# Side-chain replacements in a minibinder against a Paracoccus BLUF protein

Target, a BLUF domain-containing protein from Paracoccus: METAFFLYRSRTELTAKSGQCTDILNEARARNLDLDLTGYLHLEDGRFYQWLEGPAEPLALVRDMILRDPRHRNVEFLWQGDLPERLFDGWRMGFGTSHPGTLFDWVAERGVKVSDLQDFARGLRDFMLNALPTKSI

Starting binder, 68 residues: SPVDFLSRADQRELRRRFRDFFRDPAGAEAVIDYLFEGDDREFRRLPSTARDFAERFLARYLRAVAAR

A model of the two together, with the target as the first chain:
């Protein structure tokens, strides 16, 4: 069964400690449970990066909600498509900021080419997967 | 230029770090031309991800300089 997905980045004034960032995470987890979505959200240097995956129709509805959310701006979709299976199964929404490490350092250390959109999108996906706790389900 | 306020030593170091970071000579030179010469013609053609990381790289370098 195919799984739809998208990956985007955006700008935000929120920090990881803000009540609004906590609200975003709680809302996303509740919504993703209801809509059978999984994914990962990263916040760094005033930018959100998010992977979402699942059934195509619910995913498309959430895409529209993300574009209208006033808690960020300048939403840019980096990658969209279909997968043979979920990458973030079991994660209503993983969340990271600077641990186990930052995206900035990952890009530098792994030789991710930021001037190549496809290479960057793949590097960002791999970064998010590596940020998942190995002991969690 | 956007970096004229830096010492010559800091300007040389920043140039070197951009070249190492980008791993793409054309991308690195487009950023360098913009930051050091004010020429944004090739910089504007870069993907938004490259322009965003150039901004982030400069900001992080400037914070490190200020902390010395």
């Amino acid at each position: 069964m195919e799984t739809a997905f998208f990956l985007y980045r955006s700008r935000t004034e929120l920090t990881a400690k803000s009540g609004q960032c906590t609200d975003i995470l709680n809302e996303a987890r509740a919504r993703n449970l209801d809509l059978d979505l999984t994914g990962y959200l990263h916040l760094e240097d005033g930018r959100f990066y998010q992977w979402l995956e699942g059934p195509a129709e619910p995913l498309a509805l959430v895409r529209d909600m993300i574009l209208r959310d006033p808690r960020h701006r300048n939403v840019e979709f980096l990658w969209q498509g279909d997968l043979p299976e979920r990458l973030f199964d079991g994660w209503r929404m993983g969340f990271g900021t600077s641990h186990p490490g930052t995206l900035f350092d990952w890009v530098a250390e792994r030789g991710v080419k930021v001037s190549d959109l496809q290479d960057f999108a793949r590097g960002l996906r791999d970064f998010m997967l590596n940020a998942l706790p190995t002991k969690s389900i | 230029s956007p970096v004229d306020f830096l010492s010559r030593a800091d300007q040389r170091e920043l140039r070197r770090r951009f070249r190492d970071f980008f791993r793409d000579p054309a991308g690195a030179e487009a950023v360098i031309d913009y930051l050091f010469e004010g020429d944004d013609r090739e910089f504007r053609r870069l993907p938004s991800t490259a322009r965003d990381f150039a901004e982030r790289f400069l900001a992080r370098y400037l914070r490190a300089v200020a902390a010395r």

The target site has a hydrophobic patch formed by Leu103, Phe104, Val107 and Phe120, next to a loop carrying Val114 and Ser115. Alongside lies a charged area, with basic Arg9, Arg11 and Arg47 and acidic Glu44 and Asp45. The binder meets both mainly through helix 3, with further contacts from helix 1 and its loops.

All structures and outcomes here are computed predictions, untested by experiment. Each round makes one replacement in the current lead, the best design so far.

## Round 1

Should T49G be avoided?

Result: Yes, predicted binding drops sharply. In helix 3, the binder's Thr49 hydrogen-bonds to the backbone of target Val114 and rests against Phe120. Glycine has no side chain for either job and tends to destabilize helices. Either could explain the drop, but the variant cannot be placed reliably on the target.

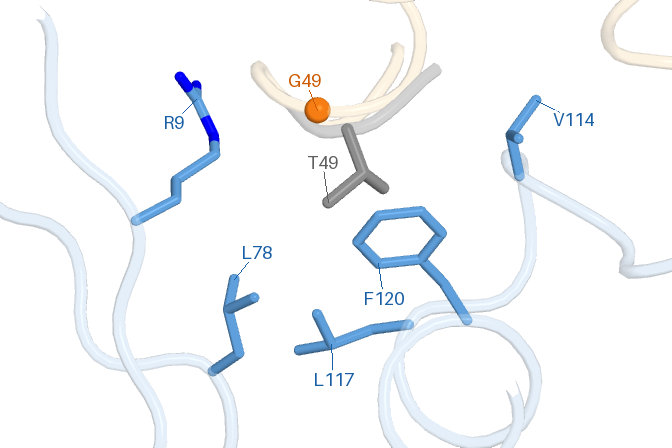
T49G, overlaid on the starting pose near target Val114 and Phe120, with the old side chain gray, the new residue orange and target residues blue. Only one of the repeated predictions is pictured each time, with dashes for its possible hydrogen bonds; the description keeps to bonds found in a majority of the models.

## Round 2

If you try D52Q, what would you anticipate for binding?

Result: A large predicted decline. The binder's Asp52, in helix 3, forms salt bridges with target Arg9 and Arg47. Glutamine lacks the negative charge, which is the likely cause, though the modelled complex is too uncertain to show its contacts.

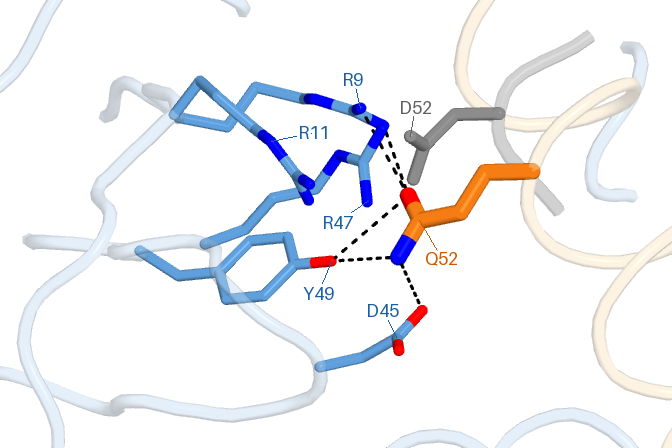
D52Q beside target Arg9, Arg11 and Arg47.

## Round 3

Does G27V disrupt the binder's association with the target?

Result: No, predicted association is strongly promoted, and this variant becomes the current lead. Gly27, in binder helix 2, has no stable contact with the target, whereas valine lies against target Ser115. The binder's Asp24 loses its hydrogen bond to that serine, and Asp52 its packing against target Arg9. The added contact, perhaps helped by a steadier helix, seems to outweigh these losses.

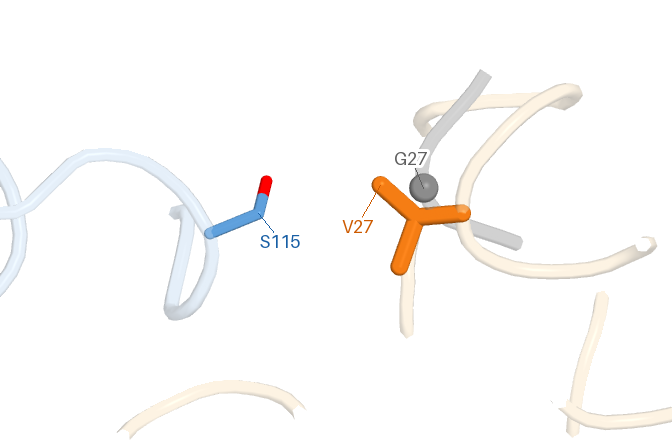
G27V beside target Ser115.

## Round 4

With Val27 in the binder, should D52Q be avoided?

Result: Yes, modelled binding falls steeply. In the current lead, Asp52 pairs with target Arg9, Arg11 and Arg47. Glutamine reaches only Arg47, through packing and a hydrogen bond. Other contacts shift too, and binder Ser48 loses its hydrogen bond to target Glu76. A neutral amide appears to be a poor substitute for a carboxylate among these arginines.

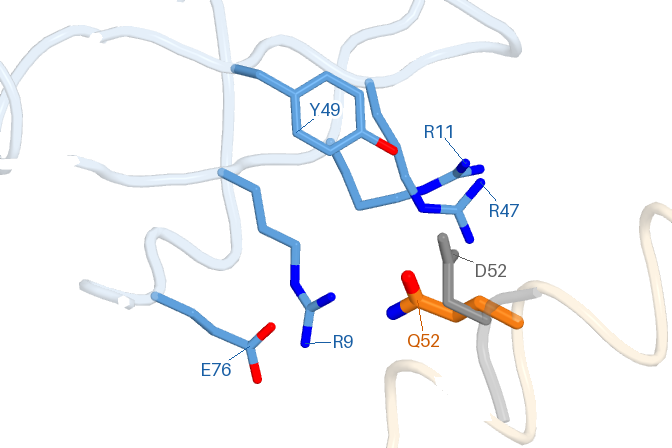
D52Q with target Arg9, Arg11, Arg47 and Glu76.

## Round 5

What would you expect from F22V?

Result: A decline in predicted binding. Phe22, in binder helix 1, leans on target Val114, and valine makes no lasting contact, presumably because it is too short. The neighbouring binder Phe21 also loses touch with target Val107.

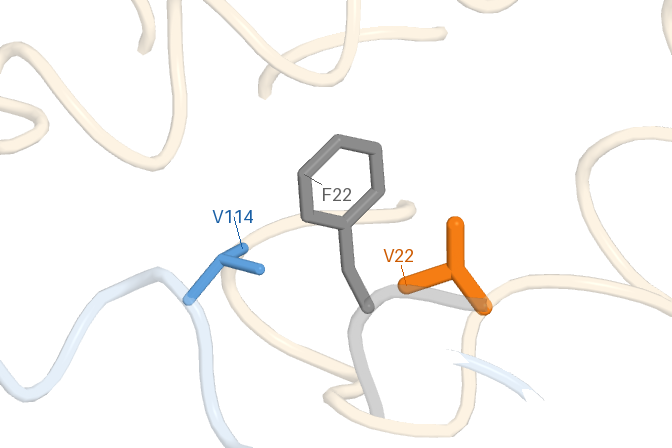
F22V near target Val114.

## Round 6

Does F57L disrupt association?

Result: No, association is predicted to improve, and the replacement is carried forward. Both the old ring and the new leucine in binder helix 3 sit against target Phe104, so this contact does not need an aromatic partner. Binder Asp52 also regains its packing against target Arg9. Leucine may let the helix settle more comfortably, although the contacts alone do not establish that.

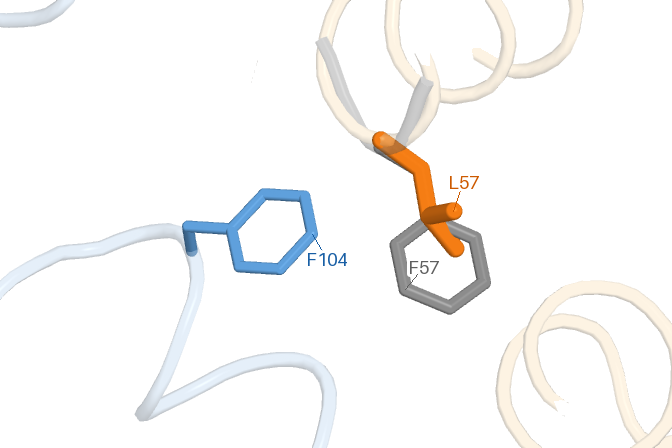
F57L next to target Phe104.

## Round 7

Should R56I be avoided?

Result: No, it boosts predicted binding and joins the current lead. Arg56, in binder helix 3, forms salt bridges with target Glu44 and Asp45 and a hydrogen bond with Tyr49, but it also lies close to the positive Arg47. Isoleucine gives up those polar bonds while still touching target Asp45, Arg47 and Phe104. Relief from charge repulsion, with a nonpolar group beside Phe104, plausibly more than repays the loss.

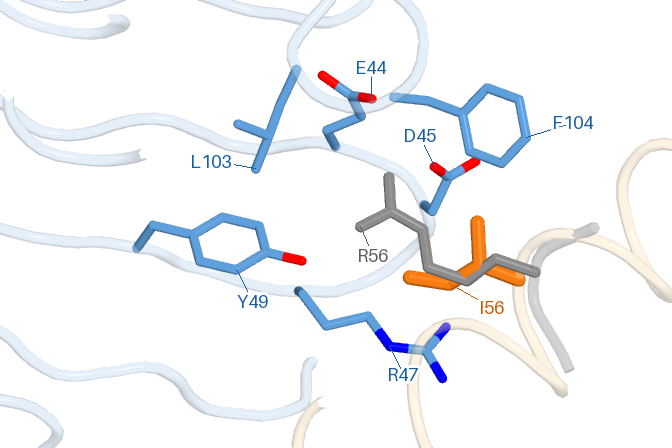
R56I among target Glu44, Asp45, Arg47, Tyr49 and Phe104.

## Round 8

If you try Y61F, what happens to binding?

Result: Essentially no predicted change, so the current lead stays. Neither tyrosine nor phenylalanine at this position in binder helix 3 holds a contact with the target, which probably explains why the hydroxyl is dispensable.

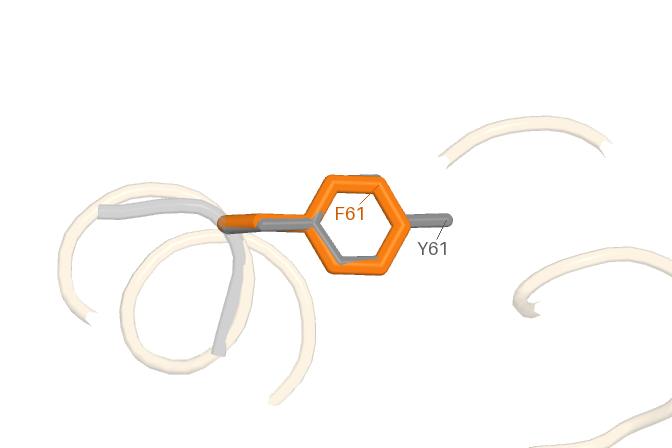
Y61F, with no target residue near enough to draw.

## Round 9

Does F53Y disrupt the binder's hold on the target?

Result: No, computed association is about the same, and Phe53 is retained. From binder helix 3, either ring nestles against target Phe104, Val114 and Phe120. The patch seems to accommodate the extra hydroxyl without gaining from it.

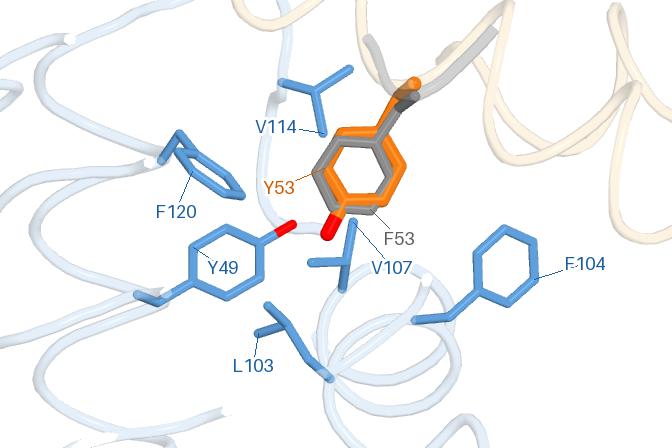
F53Y among target Phe104, Val114 and Phe120.

## Round 10

Should D52E be avoided?

Result: Not necessarily; it is predicted to be neutral, and the current lead keeps Asp52. Glutamate preserves the salt bridges to target Arg9 and Arg47 and also reaches Arg11. Since the similarly sized glutamine fares so poorly, charge appears to matter more here than length.

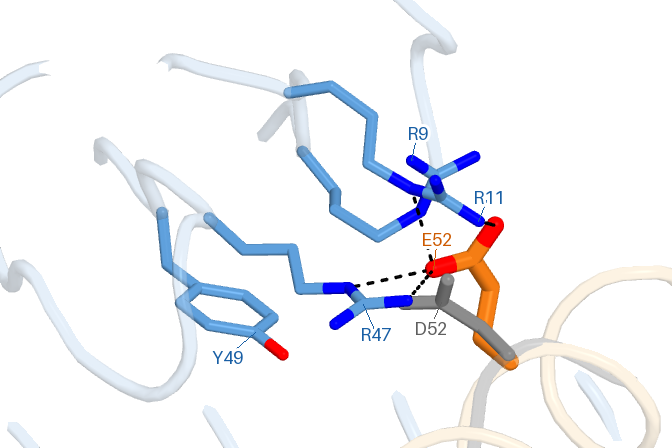
D52E facing target Arg9, Arg11 and Arg47.

## Round 11

What outcome would you anticipate for F53W?

Result: Essentially no change in modelled binding, and the replacement is not adopted. Tryptophan keeps the contacts with target Phe104, Val114 and Phe120 and adds Leu103 and Val107. Meanwhile, binder Phe21, Pro47 and Ala50 each lose some packing, so the gains and losses may cancel.

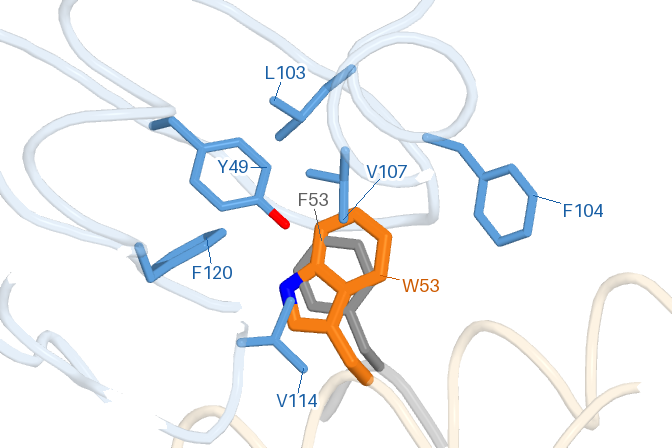
F53W with target Leu103, Phe104, Val107, Val114 and Phe120.

## Round 12

Does E55D disrupt association?

Result: No, predicted association is essentially unaffected, and the current lead stands. Glu55, in binder helix 3, forms salt bridges with target Arg11 and Arg47, while the shorter aspartate only grazes Arg47. These bridges apparently contribute less than those made by binder Asp52.

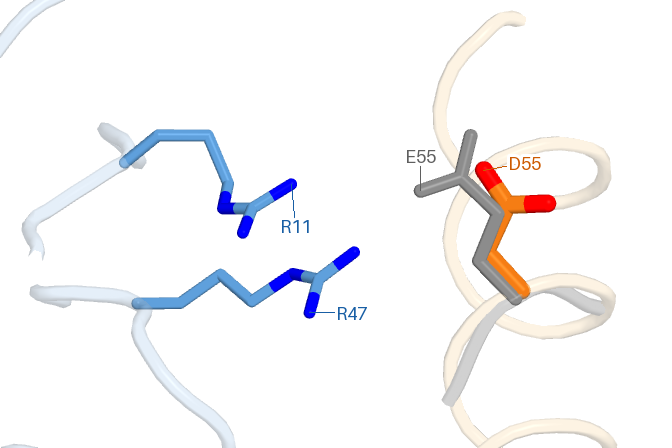
E55D near target Arg11 and Arg47.

## Round 13

Should F53L be avoided?

Result: Yes, binding is expected to drop. Leucine still meets target Val114 and Phe120 but no longer reaches Phe104. Binder Thr49 and Ala50 also lose their hydrogen bonds to the backbone of target Val114. With tyrosine and tryptophan both tolerated, this suggests that it takes a large aromatic side chain to span the patch.

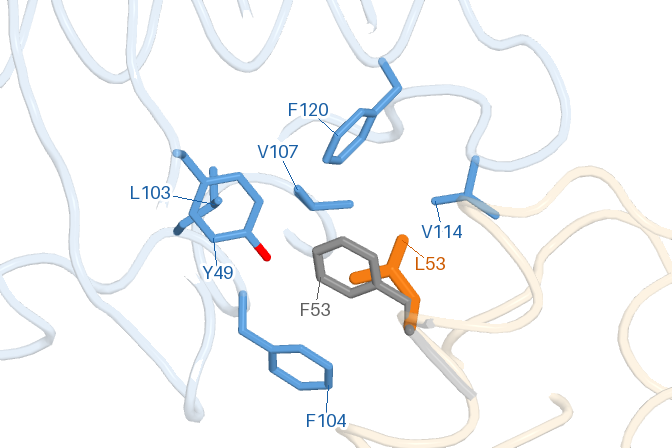
F53L among target Phe104, Val114 and Phe120.

## Round 14

If you put A50M into the binder, what would you expect?

Result: A steep decline in computed binding. Ala50, in binder helix 3, sits against target Val114 and Ser115, close enough for a hydrogen bond between its backbone and that of Val114. Methionine touches the same residues but loses this bond, and binder Val27 parts from target Ser115. The longer side chain probably wedges the chains apart.

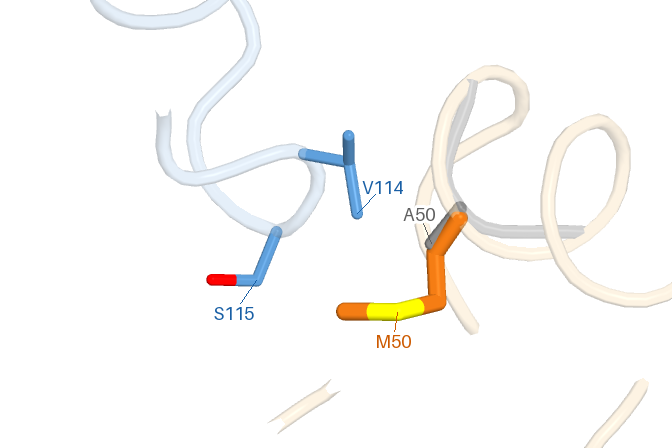
A50M beside target Val114 and Ser115.

## Round 15

Does R60P disrupt the binder's association with the target?

Result: Yes, predicted association is severely disrupted. Binder Arg60 pairs with target Glu44 and Asp45 and lies against Phe104. Proline keeps none of these contacts, and binder Arg63 loses its salt bridge to target Asp45 as well. Proline may also distort helix 3, and this round cannot separate that effect from the loss of arginine.

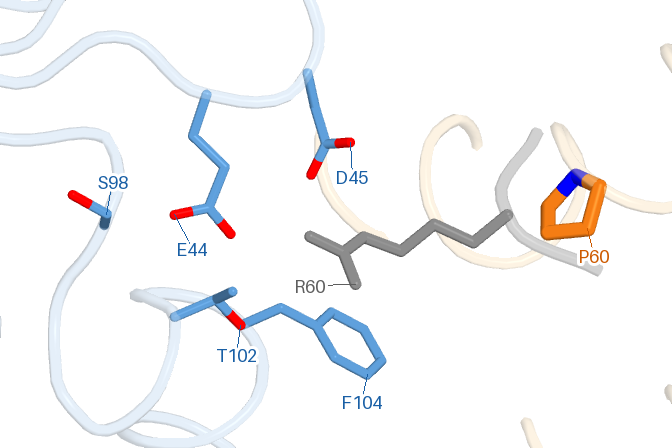
R60P near target Glu44, Asp45 and Phe104.

## Round 16

Should F21S be avoided?

Result: Yes, predicted binding drops. Phe21, in binder helix 1, covers target Phe104, Val107, Ala108 and Val114. Small, polar serine makes no consistent contact, so lost hydrophobic packing is the likely cost.

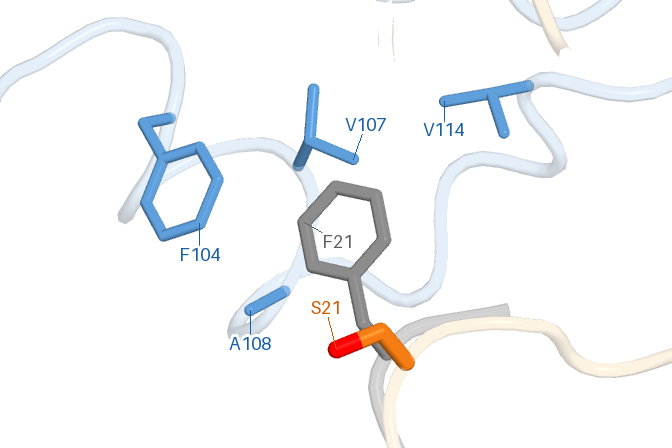
F21S with target Phe104, Val107, Ala108 and Val114.

## Which design comes out best?

The best design carries G27V+F57L+R56I. It is predicted to bind far better than the starting binder, and its interface is modelled with confidence.

Final sequence: SPVDFLSRADQRELRRRFRDFFRDPAVAEAVIDYLFEGDDREFRRLPSTARDFAEILLARYLRAVAAR

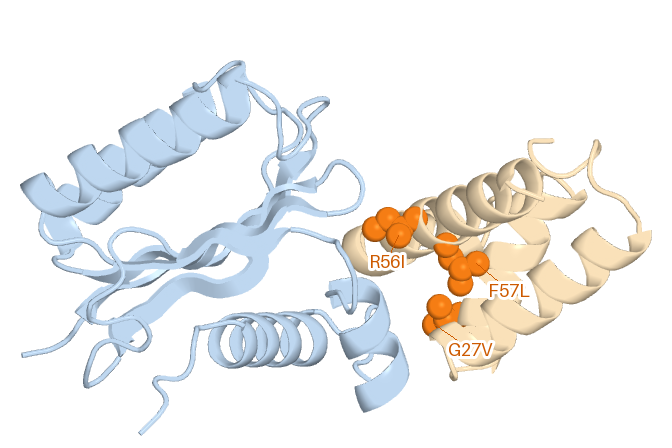
The whole final complex, with the target pale blue, the binder pale orange and the side chains from G27V+F57L+R56I as orange spheres.

## What does this target want from a binder?

Over the target's hydrophobic patch and Val114, the predictions favor phenylalanine at binder positions 21 and 22 and an aromatic ring at 53. Beside target Phe104, they prefer isoleucine at binder position 56 and leucine at 57. Along the target's Val114 and Ser115 loop, they favor a close fit from binder Val27, Thr49 and a small Ala50.

Charge seems to help selectively. The predictions favor an acid at binder position 52, facing the target's arginines, and Arg60 opposite target Glu44 and Asp45. Binder positions 55 and 61 tolerate the conservative replacements tried.

In the binder, the predictions argue against shrinking the rings at 21, 22 or 53, neutralizing 52 or keeping a positive charge at 56 near target Arg47. They also disfavor glycine at 27 or 49, bulk at 50 and proline at 60.